Remodelling an antibody Fv against a BetR domain protein

The starting design is an antibody Fv that lies across a helix of its target, a BetR domain protein from Bacillota, with the long CDR-H3 reaching over to a neighbouring helix. All structures and binding effects here are evaluated in silico, and none is measured.

Target: MDSQALKVELLTKRKKAGDISDALGISKSAFYRKLKGETAFTQVEIVKIREILGITNERMIEIFFNEEVS

Starting design: VH: QVQLQESGPGLVKPSETLSLTCTVSGYSKSSGIFSGWIRQPPGKGLEWIGSIDHSGRTLYNPSLKTRVTISVDTSKNQFSLKLSSVTAADTAVYYCARGRLEDDEESGYFSLLIYIWGQGTMVTVSS VL: QSALTQPPSASGSPGQSVTISCTGTSSDVERLGIVSWYQQHPGKAPKLMIYEDSKRASGVPDRFSGSKSGNTASLTVSGLQAEDEADYYCSSRGSEISQVFGGGTKLTVL

Backbone model:
């Protein structure tokens, strides 16, 4: 998971970490652990993030499914 | 070790476009890295211009946003700055830079950390 | 602009400690974000010294320390040496999509 790319999308869409964690029903701390790669985003969470940020399927794949395949 | 080198004309006429290129040398493959530009008028402080990530997403200083374009050419390990409609106020040393976003967990924000600076190139706007 | 305020100058004698402040001055930064500090010698590019308020960058002597309390960050240089004479800039986020620098502090070693 490319955490820097996700943070860029949050900034360009003017979303705080709390806006995402609230929408996912998780704490800010839990969201930051997922950003650090200590825990994984679930499929449901990834779909919600895509919808909240209004990003393409291609961009979602770049962010969440890069690096982990290799 | 990664090194950054600015290049471009040192003199630009008023109303024209300032155009600079930054060449990245050394180890270059890192996802999630920002490439950016900062300037410093003679004897004055630092001003962030903008940044671009590896996917081409840009962040611009709101005070310059209407005049700034930053782009990346990954095939050449280069990124560029164009600043349109320049005046004498745009005379400065221009630095290219490499950075990343850092978490601010208490605020829910992110801050740009610049960990590599280019040598800087002086650009003078004069007729 | 959302501004970070630094004193324009600071000074100390060799071996003393000097503290440089960096204060947020607008509602966009009323809760000062994480702060980084840069050192710039005359004619040179800035160099990262402190990040995440208090962490030293690689190769930075432990006599450089950073802290933050409320809306003010501080850079302290202890055991002041002649080579510490430079300009020092703090940096933090401005609005949600911008980064700002303080106006800079010229540190003089007497």
């Amino acid at each position: 998971m490319d955490s820097q790319a996700l943070k860029v999308e949050l900034l360009t869409k003017r979303k705080k970490a709390g806006d995402i964690s609230d929408a996912l029903g998780i704490s800010k701390s839990a969201f930051y652990r997922k950003l650090k790669g200590e825990t994984a985003f679930t499929q449901v969470e990834i779909v919600k993030i895509r919808e909240i940020l209004g990003i393409t399927n291609e961009r979602m794949i770049e962010i969440f499914f890069n690096e982990e395949v290799s | 070790q990664v090194q950054l080198q600015e290049s471009g004309p040192g003199l630009v006429k008023p109303s024209e476009t300032l155009s600079l290129t930054c060449t990245v040398s050394g180890y270059s493959k890192s996802s999630g890295i920002f490439s950016g530009w900062i300037r410093q008028p003679p004897g004055k402080g630092l001003e962030w211009i903008g940044s671009i990530d590896h996917s081409g997403r840009t962040l611009y200083n709101p005070s310059l946003k209407t005049r700034v374009t930053i782009s990346v050419d990954t095939s050449k390990n280069q990124f560029s700055l164009k600043l349109s409609s320049v005046t004498a106020a745009d005379t400065a040393v221009y630095y290219c830079a490499r950075g990343r976003l850092e978490d601010d967990e208490e605020s829910g924000y992110f801050s740009l950390l610049i960990y590599i600076w280019g040598q800087g190139t002086m650009v003078t706007v004069s007729s | 602009q959302s501004a970070l305020t630094q004193p324009p100058s600071a000074s100390g004698s060799p071996g003393q400690s000097v503290t440089i402040s960096c204060t947020g001055t607008s509602s966009d930064v009323e809760r000062l974000g994480i702060v980084s500090w840069y050192q710039q010698h005359p004619g040179k590019a800035p160099k990262l010294m402190i990040y995440e308020d208090s962490k030293r960058a690689s190769g930075v002597p432990d006599r450089f320390s950073g802290s933050k309390s409320g809306n003010t960050a501080s850079l302290t240089v202890s055991g002041l040496q002649a080579e510490d004479e430079a300009d020092y800039y703090c940096s933090s986020r401005g609005s949600e999509i911008s980064q700002v620098f303080g106006g800079g502090t010229k540190l003089t070693v007497l």

Numbering runs sequentially along each chain. Fv residues are labelled VH or VL, and unlabelled residues belong to the target.

VH Phe34, VH Leu101, VH Phe110 and VL Ile97 cover the helical stretch from Lys7 to Leu11. In CDR-H3, VH Asp103 and VH Glu105 pair with Lys7 and Lys36 and lean against Tyr32, while VH Gly108 hydrogen-bonds to Ala17. Elsewhere, VH Asp53 pairs with Arg59, VH Arg57 with Glu9, and VL Glu96 with Arg14. Each mutant is compared with the parent sequence, meaning the best design so far.

1. The binder with VH Asp103 to Trp is predicted to underperform the parent sequence by a wide margin. The aspartate forms a salt bridge with Lys7 and rests against Tyr32, whereas the mutant cannot be placed reliably. A bulky, neutral indole probably suits this lysine-flanked spot poorly.

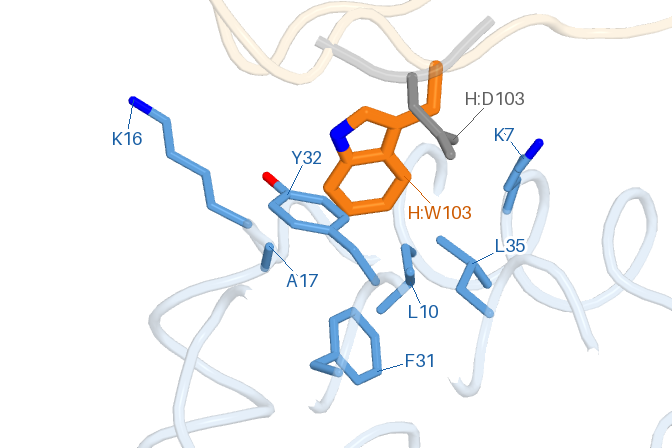
VH Asp103 to Trp near Lys7 and Tyr32, with the old side chain gray, the new one orange and target residues blue. Only one of the repeated predictions is pictured each time, with dashes for its possible hydrogen bonds; the text goes by what most predictions agree on, which may be fewer bonds.

2. With VH Gly32 to Arg, VH Asp103 to Ile, VH Asp104 to Tyr and VH Gly108 to Tyr, predicted binding goes down steeply. No dependable pose emerges. The replacements remove the charge facing Lys7 and add bulk where the backbone bonds to Tyr32 and Ala17, but their effects cannot be separated.

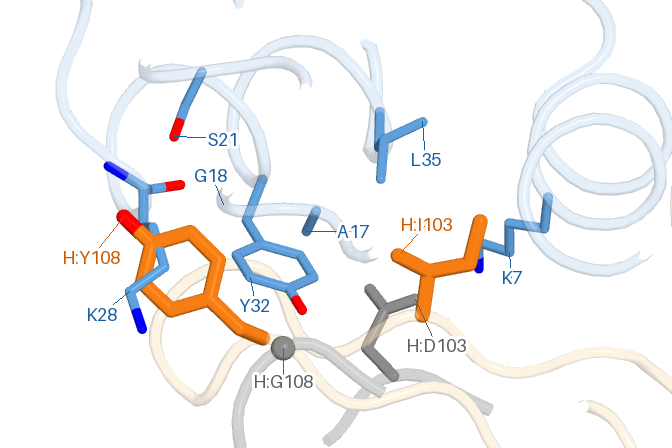
VH Gly108 to Tyr and VH Asp103 to Ile, laid onto the parent pose near Lys7, Ala17 and Tyr32.

3. In simulations of the complex, the VH Leu101 to Gln mutant is predicted to bind more favorably than the parent sequence. Leucine touches Lys7, Val8 and Leu11 and bonds to Gln4 through its backbone. Glutamine also hydrogen-bonds to Gln4 but lets go of Val8, and the pose shifts, bringing VH Phe34 onto Leu11 and Thr12. The gain may come from this reseating. The mutant becomes the parent sequence.

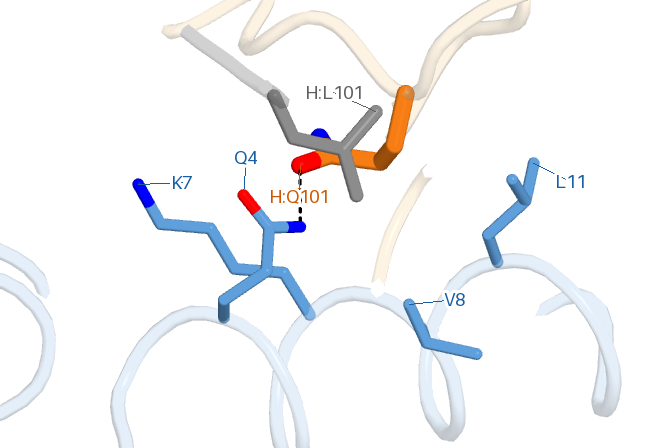
VH Leu101 to Gln beside Gln4, Lys7, Val8 and Leu11.

4. VH Ile33 to Val greatly weakens the modelled interaction. Neither side chain makes a lasting target contact, although the adjacent VH Phe34 trades Thr12 for Val8. The isoleucine may support CDR-H1 from within, but the contacts do not explain so large a loss.

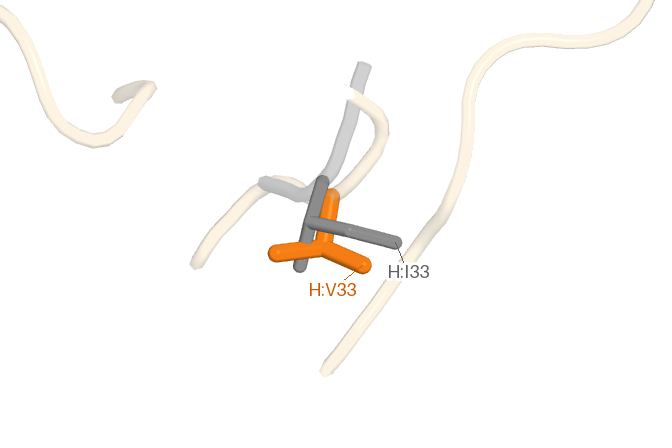
VH Ile33 to Val, with the old binder laid onto the new pose and no target residue close enough to draw.

5. VH Gly32 to Ile leaves the predicted hold on the target looser. Glycine only grazes Gln4 and Val8. Isoleucine settles against Gln4, but VH Arg57 loses Thr12, so the added bulk may cost more elsewhere than it earns locally.

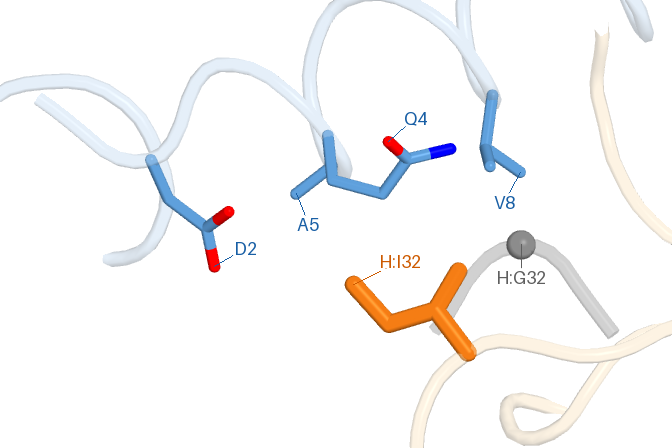
VH Gly32 to Ile near Asp2, Gln4, Ala5 and Val8.

6. For VH Gln101 to Leu with VL Ile34 to Tyr, the computed interface binds much worse. Leucine regains Val8, and VH Phe34 slides off Leu11 and Thr12, undoing the earlier reseating. VL position 34, in CDR-L1, has no stable target contact with either side chain, so its share is unclear.

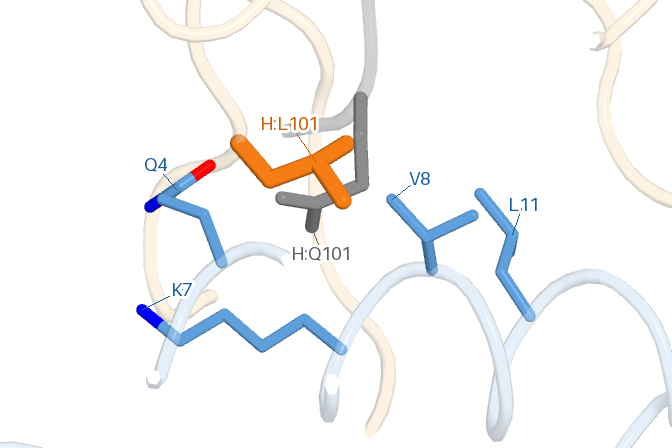
VH Gln101 to Leu among Gln4, Lys7, Val8 and Leu11.

7. The binder with VH Gln101 to Leu and VH Tyr109 to Ser is predicted to outbind the parent sequence. Leucine again covers Val8 as the pose shifts. Where the tyrosine lay against Lys16, the serine makes a backbone hydrogen bond to Tyr32. Since only VH Ser109 distinguishes this mutant from the starting design, it accounts for the advance over the start, perhaps by letting the loop approach Tyr32. Both replacements are carried forward.

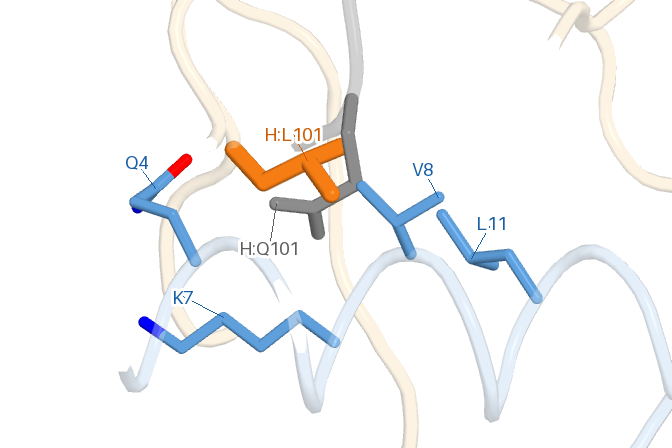
VH Gln101 to Leu at the helix bearing Gln4, Lys7, Val8 and Leu11.

8. With VH Phe110 to Tyr, expected binding drops sharply. Phenylalanine nestles among Lys7, Leu10, Leu11, Tyr32 and Leu35, while tyrosine keeps only Lys7 and Leu10. The bond from VH Ser109 to Tyr32 also disappears. This largely nonpolar pocket seems to have little room for an added hydroxyl.

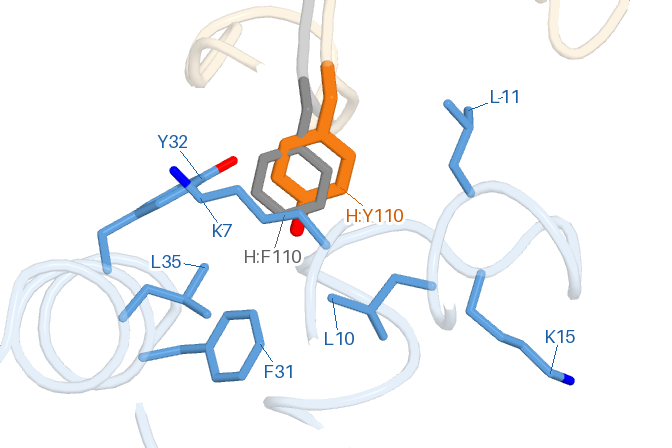
VH Phe110 to Tyr among Lys7, Leu10, Leu11, Tyr32 and Leu35.

9. The mutant with VH Asp104 to Asn and VH Ser109 to Gly is computed to bind far less favorably than the parent sequence. Both positions lose their backbone hydrogen bonds to Tyr32, and VH Phe110 leaves Tyr32 and Leu35 for Lys16. The loop appears to rearrange, and either replacement could be responsible.

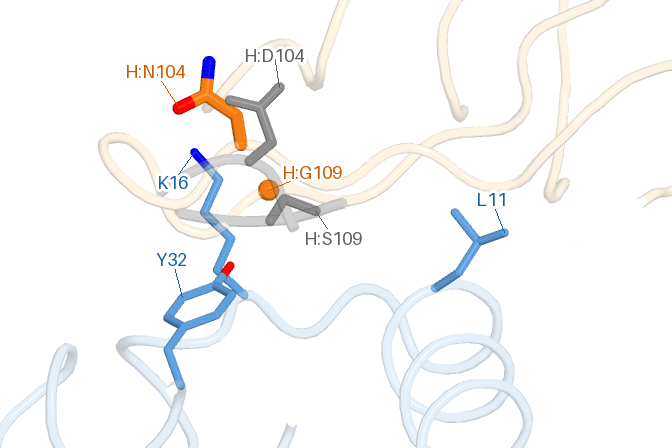
VH Ser109 to Gly and VH Asp104 to Asn near Lys16 and Tyr32.

10. Together, VH Asp53 to Trp, VH Thr58 to Asn, VH Leu101 to Tyr and VL Arg93 to Glu weaken the predicted interaction severely. Some changes look attractive: the tryptophan spreads over Gln4, Ala5 and Val8, and the glutamate turns a like-charge encounter with Lys16 into a salt bridge. However, VH position 101 loses its bond to Gln4, VH Ser109 its bond to Tyr32, and VH Asp103 the pairing it has acquired with Lys36. No single cause is isolated.

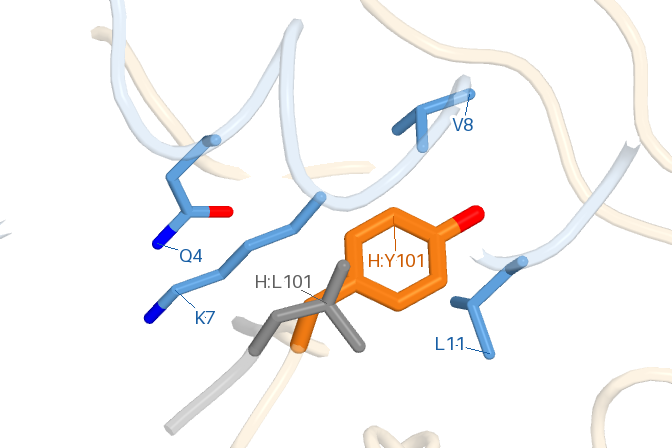
VH Leu101 to Tyr against Gln4, Lys7, Val8 and Leu11.

11. VH Gly32 to Arg with VH Ser109 to Val loosens the modelled grip. Arginine reaches Gln4, and valine lies against Lys16 in place of the serine's bond to Tyr32. The pose shifts and VH Phe110 leaves Tyr32 and Leu35, echoing the ninth mutant, which also lacks the serine.

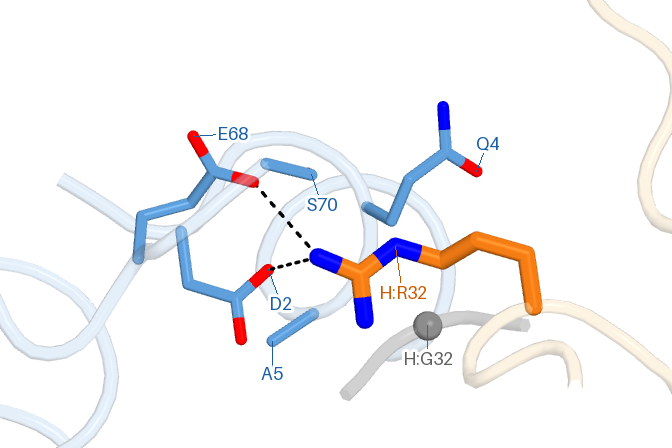
VH Gly32 to Arg near Asp2, Gln4 and Ala5.

12. For VH Gly108 to Arg, the interface is predicted to bind far worse. Glycine makes a backbone-to-backbone hydrogen bond with Ala17, and with arginine the model finds no trustworthy arrangement. This close approach probably needs glycine's small size or conformational freedom, and a positive charge near Lys16 and Lys28 is unlikely to help.

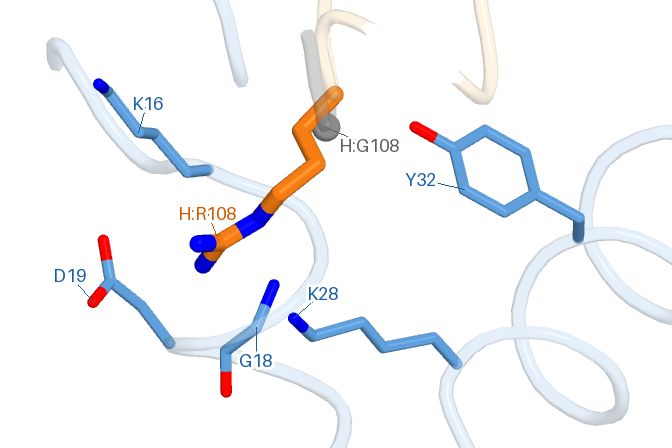
VH Gly108 to Arg near Lys16, Gly18, Asp19 and Lys28.

13. The binder with VH Asp103 to Gly falls far short of the parent sequence in predicted binding. The salt bridges to Lys7 and Lys36 vanish, and Tyr32 is only brushed. Since both glycine and tryptophan fare badly here, the carboxylate itself is probably what matters.

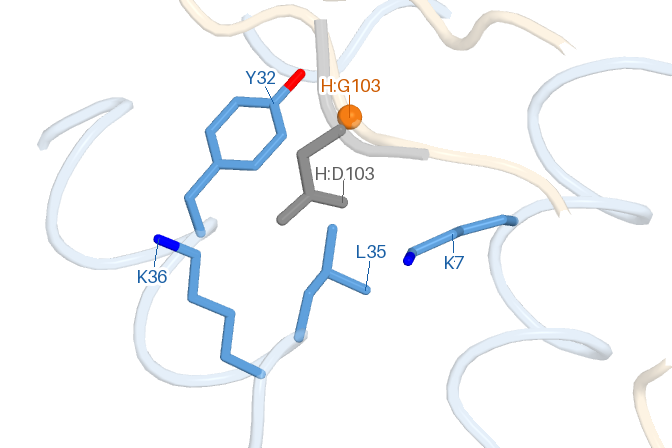
VH Asp103 to Gly near Lys7, Tyr32 and Lys36.

14. With VH Gly32 to His, VH Asp103 to Lys, VH Glu105 to Trp and VL Arg93 to Val, computed binding goes down heavily. The complex cannot be modelled with confidence. Removing the acids that face Lys7 and Lys36 while adding a lysine plausibly turns attraction into repulsion, though the other replacements may contribute.

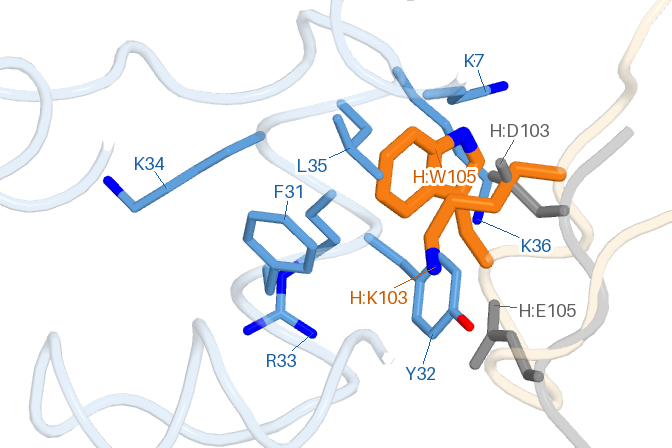
VH Glu105 to Trp and VH Asp103 to Lys, laid onto the parent pose near Lys7, Tyr32 and Lys36.

15. The mutant with VH Gly99 to Leu, VL Arg31 to Asn, VL Ile34 to Tyr and VL Ile97 to Gly is predicted to bind more favorably than the parent sequence. None of these positions holds the target steadily before or after, although VL Gly97 skims Leu11. The pose shifts, VH Ser31 meets Gln4 and Ala5, and VH Phe34 gains Leu11, while VH Asp103 gives up Lys36. The benefit looks indirect and cannot be assigned to one replacement. All four are carried forward.

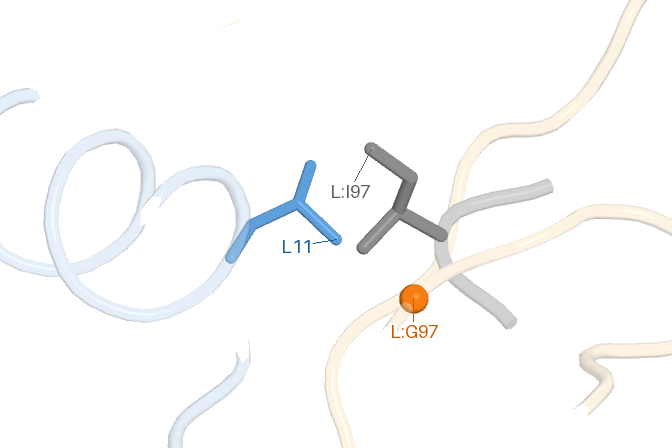
VL Ile97 to Gly beside Leu11.

16. The combination of VH Leu101 to Ile, VH Asp103 to Ser, VH Ser107 to Gly and VL Arg93 to Leu weakens the predicted interaction. The new VL leucine reaches Leu11 and Arg14, but VH position 101 and VH Phe34 both lose Leu11 as the pose shifts. The serine offers Lys7 only a hydrogen bond in place of a salt bridge, and drops Tyr32. These losses may outweigh the gains.

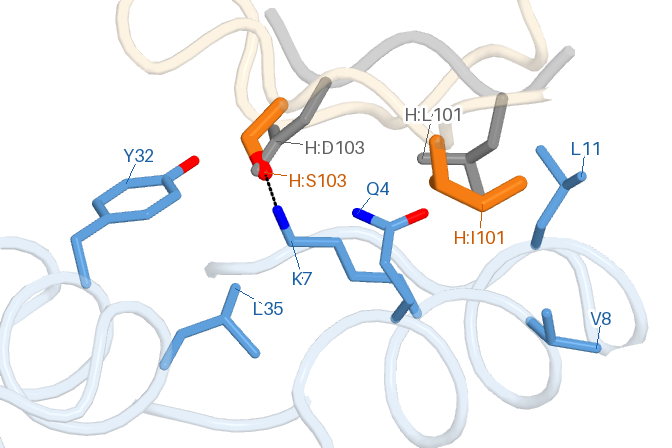
VH Leu101 to Ile and VH Asp103 to Ser near Lys7, Val8, Leu11 and Tyr32.

17. VH Leu101 to Tyr, on its own, leaves the expected hold much looser. Leucine fits against Lys7, Val8 and Leu11, whereas the mutant yields no credible pose. The ring is probably too bulky for this seat on the helix.

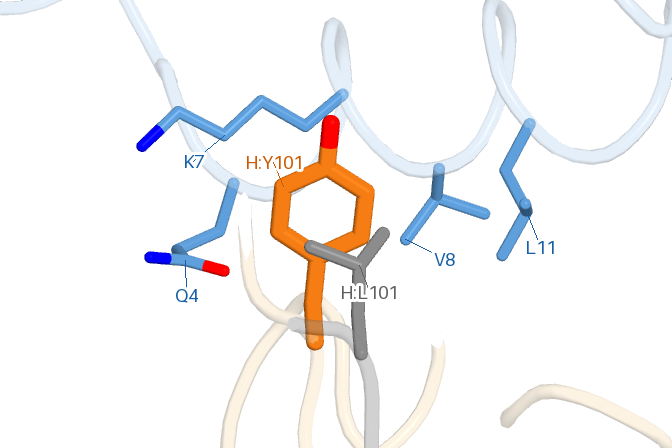
VH Leu101 to Tyr near Gln4, Lys7, Val8 and Leu11.

18. For VH Tyr60 to Leu with VH Phe110 to Trp, the modelled interface binds much worse. VH position 60 makes no sustained target contact either way. Tryptophan reaches Leu35 but loses Leu11, as do VH Phe34 and VH Leu101. The larger ring may pry the binder off that leucine, though an effect of the CDR-H2 replacement cannot be excluded.

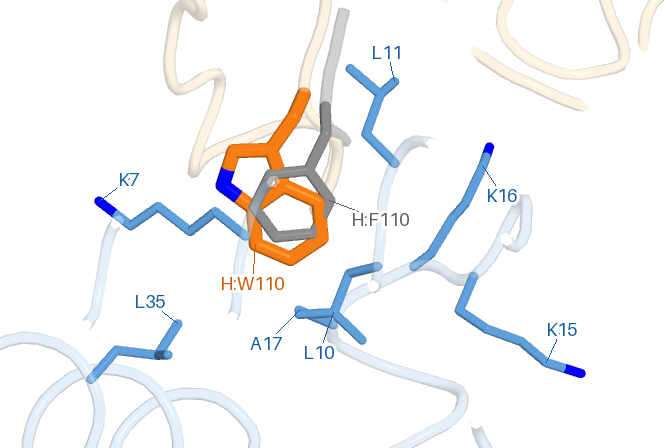
VH Phe110 to Trp among Lys7, Leu10, Leu11, Lys16 and Leu35.

The best design overall is the fifteenth mutant, which has a confidently modelled interface and is predicted to bind far better than the start. It carries VH Gly99 to Leu, VH Tyr109 to Ser, VL Arg31 to Asn, VL Ile34 to Tyr and VL Ile97 to Gly.

Final design: VH: QVQLQESGPGLVKPSETLSLTCTVSGYSKSSGIFSGWIRQPPGKGLEWIGSIDHSGRTLYNPSLKTRVTISVDTSKNQFSLKLSSVTAADTAVYYCARLRLEDDEESGSFSLLIYIWGQGTMVTVSS VL: QSALTQPPSASGSPGQSVTISCTGTSSDVENLGYVSWYQQHPGKAPKLMIYEDSKRASGVPDRFSGSKSGNTASLTVSGLQAEDEADYYCSSRGSEGSQVFGGGTKLTVL

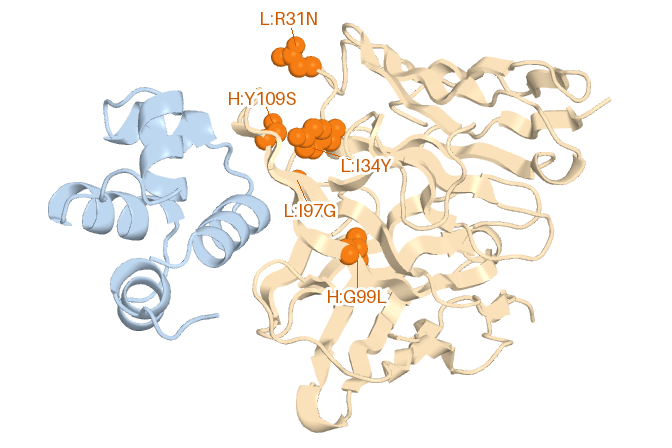
The final complex, with the target pale blue, the binder pale orange and side chains that differ from the start as orange spheres.

For this target, the predictions favor a snug nonpolar cover over Val8, Leu10 and Leu11, edged by acids. In the final design, VH Phe34, VH Leu59, VH Leu101, VH Phe110 and VH Leu112 converge on Leu11. VH position 110 does best as phenylalanine, and VH position 101 as a medium-sized leucine or glutamine. Around this core, the model favors VH Asp103 facing Lys7 and Tyr32, and a bare VH Gly108 against Ala17. VH Glu105 facing Lys36 and VH Arg57 facing Glu9 complete the charge pairing, though neither is tested alone.

Serine is preferred over tyrosine at VH position 109, even though its bond to Tyr32 is not a feature of the final pose, and VH Gly32 and VH Ile33 are best left as they are. The predictions argue against enlarging the side chains at VH positions 101, 108 and 110, removing the acid at VH position 103, or assuming that a residue without target contacts is free to change.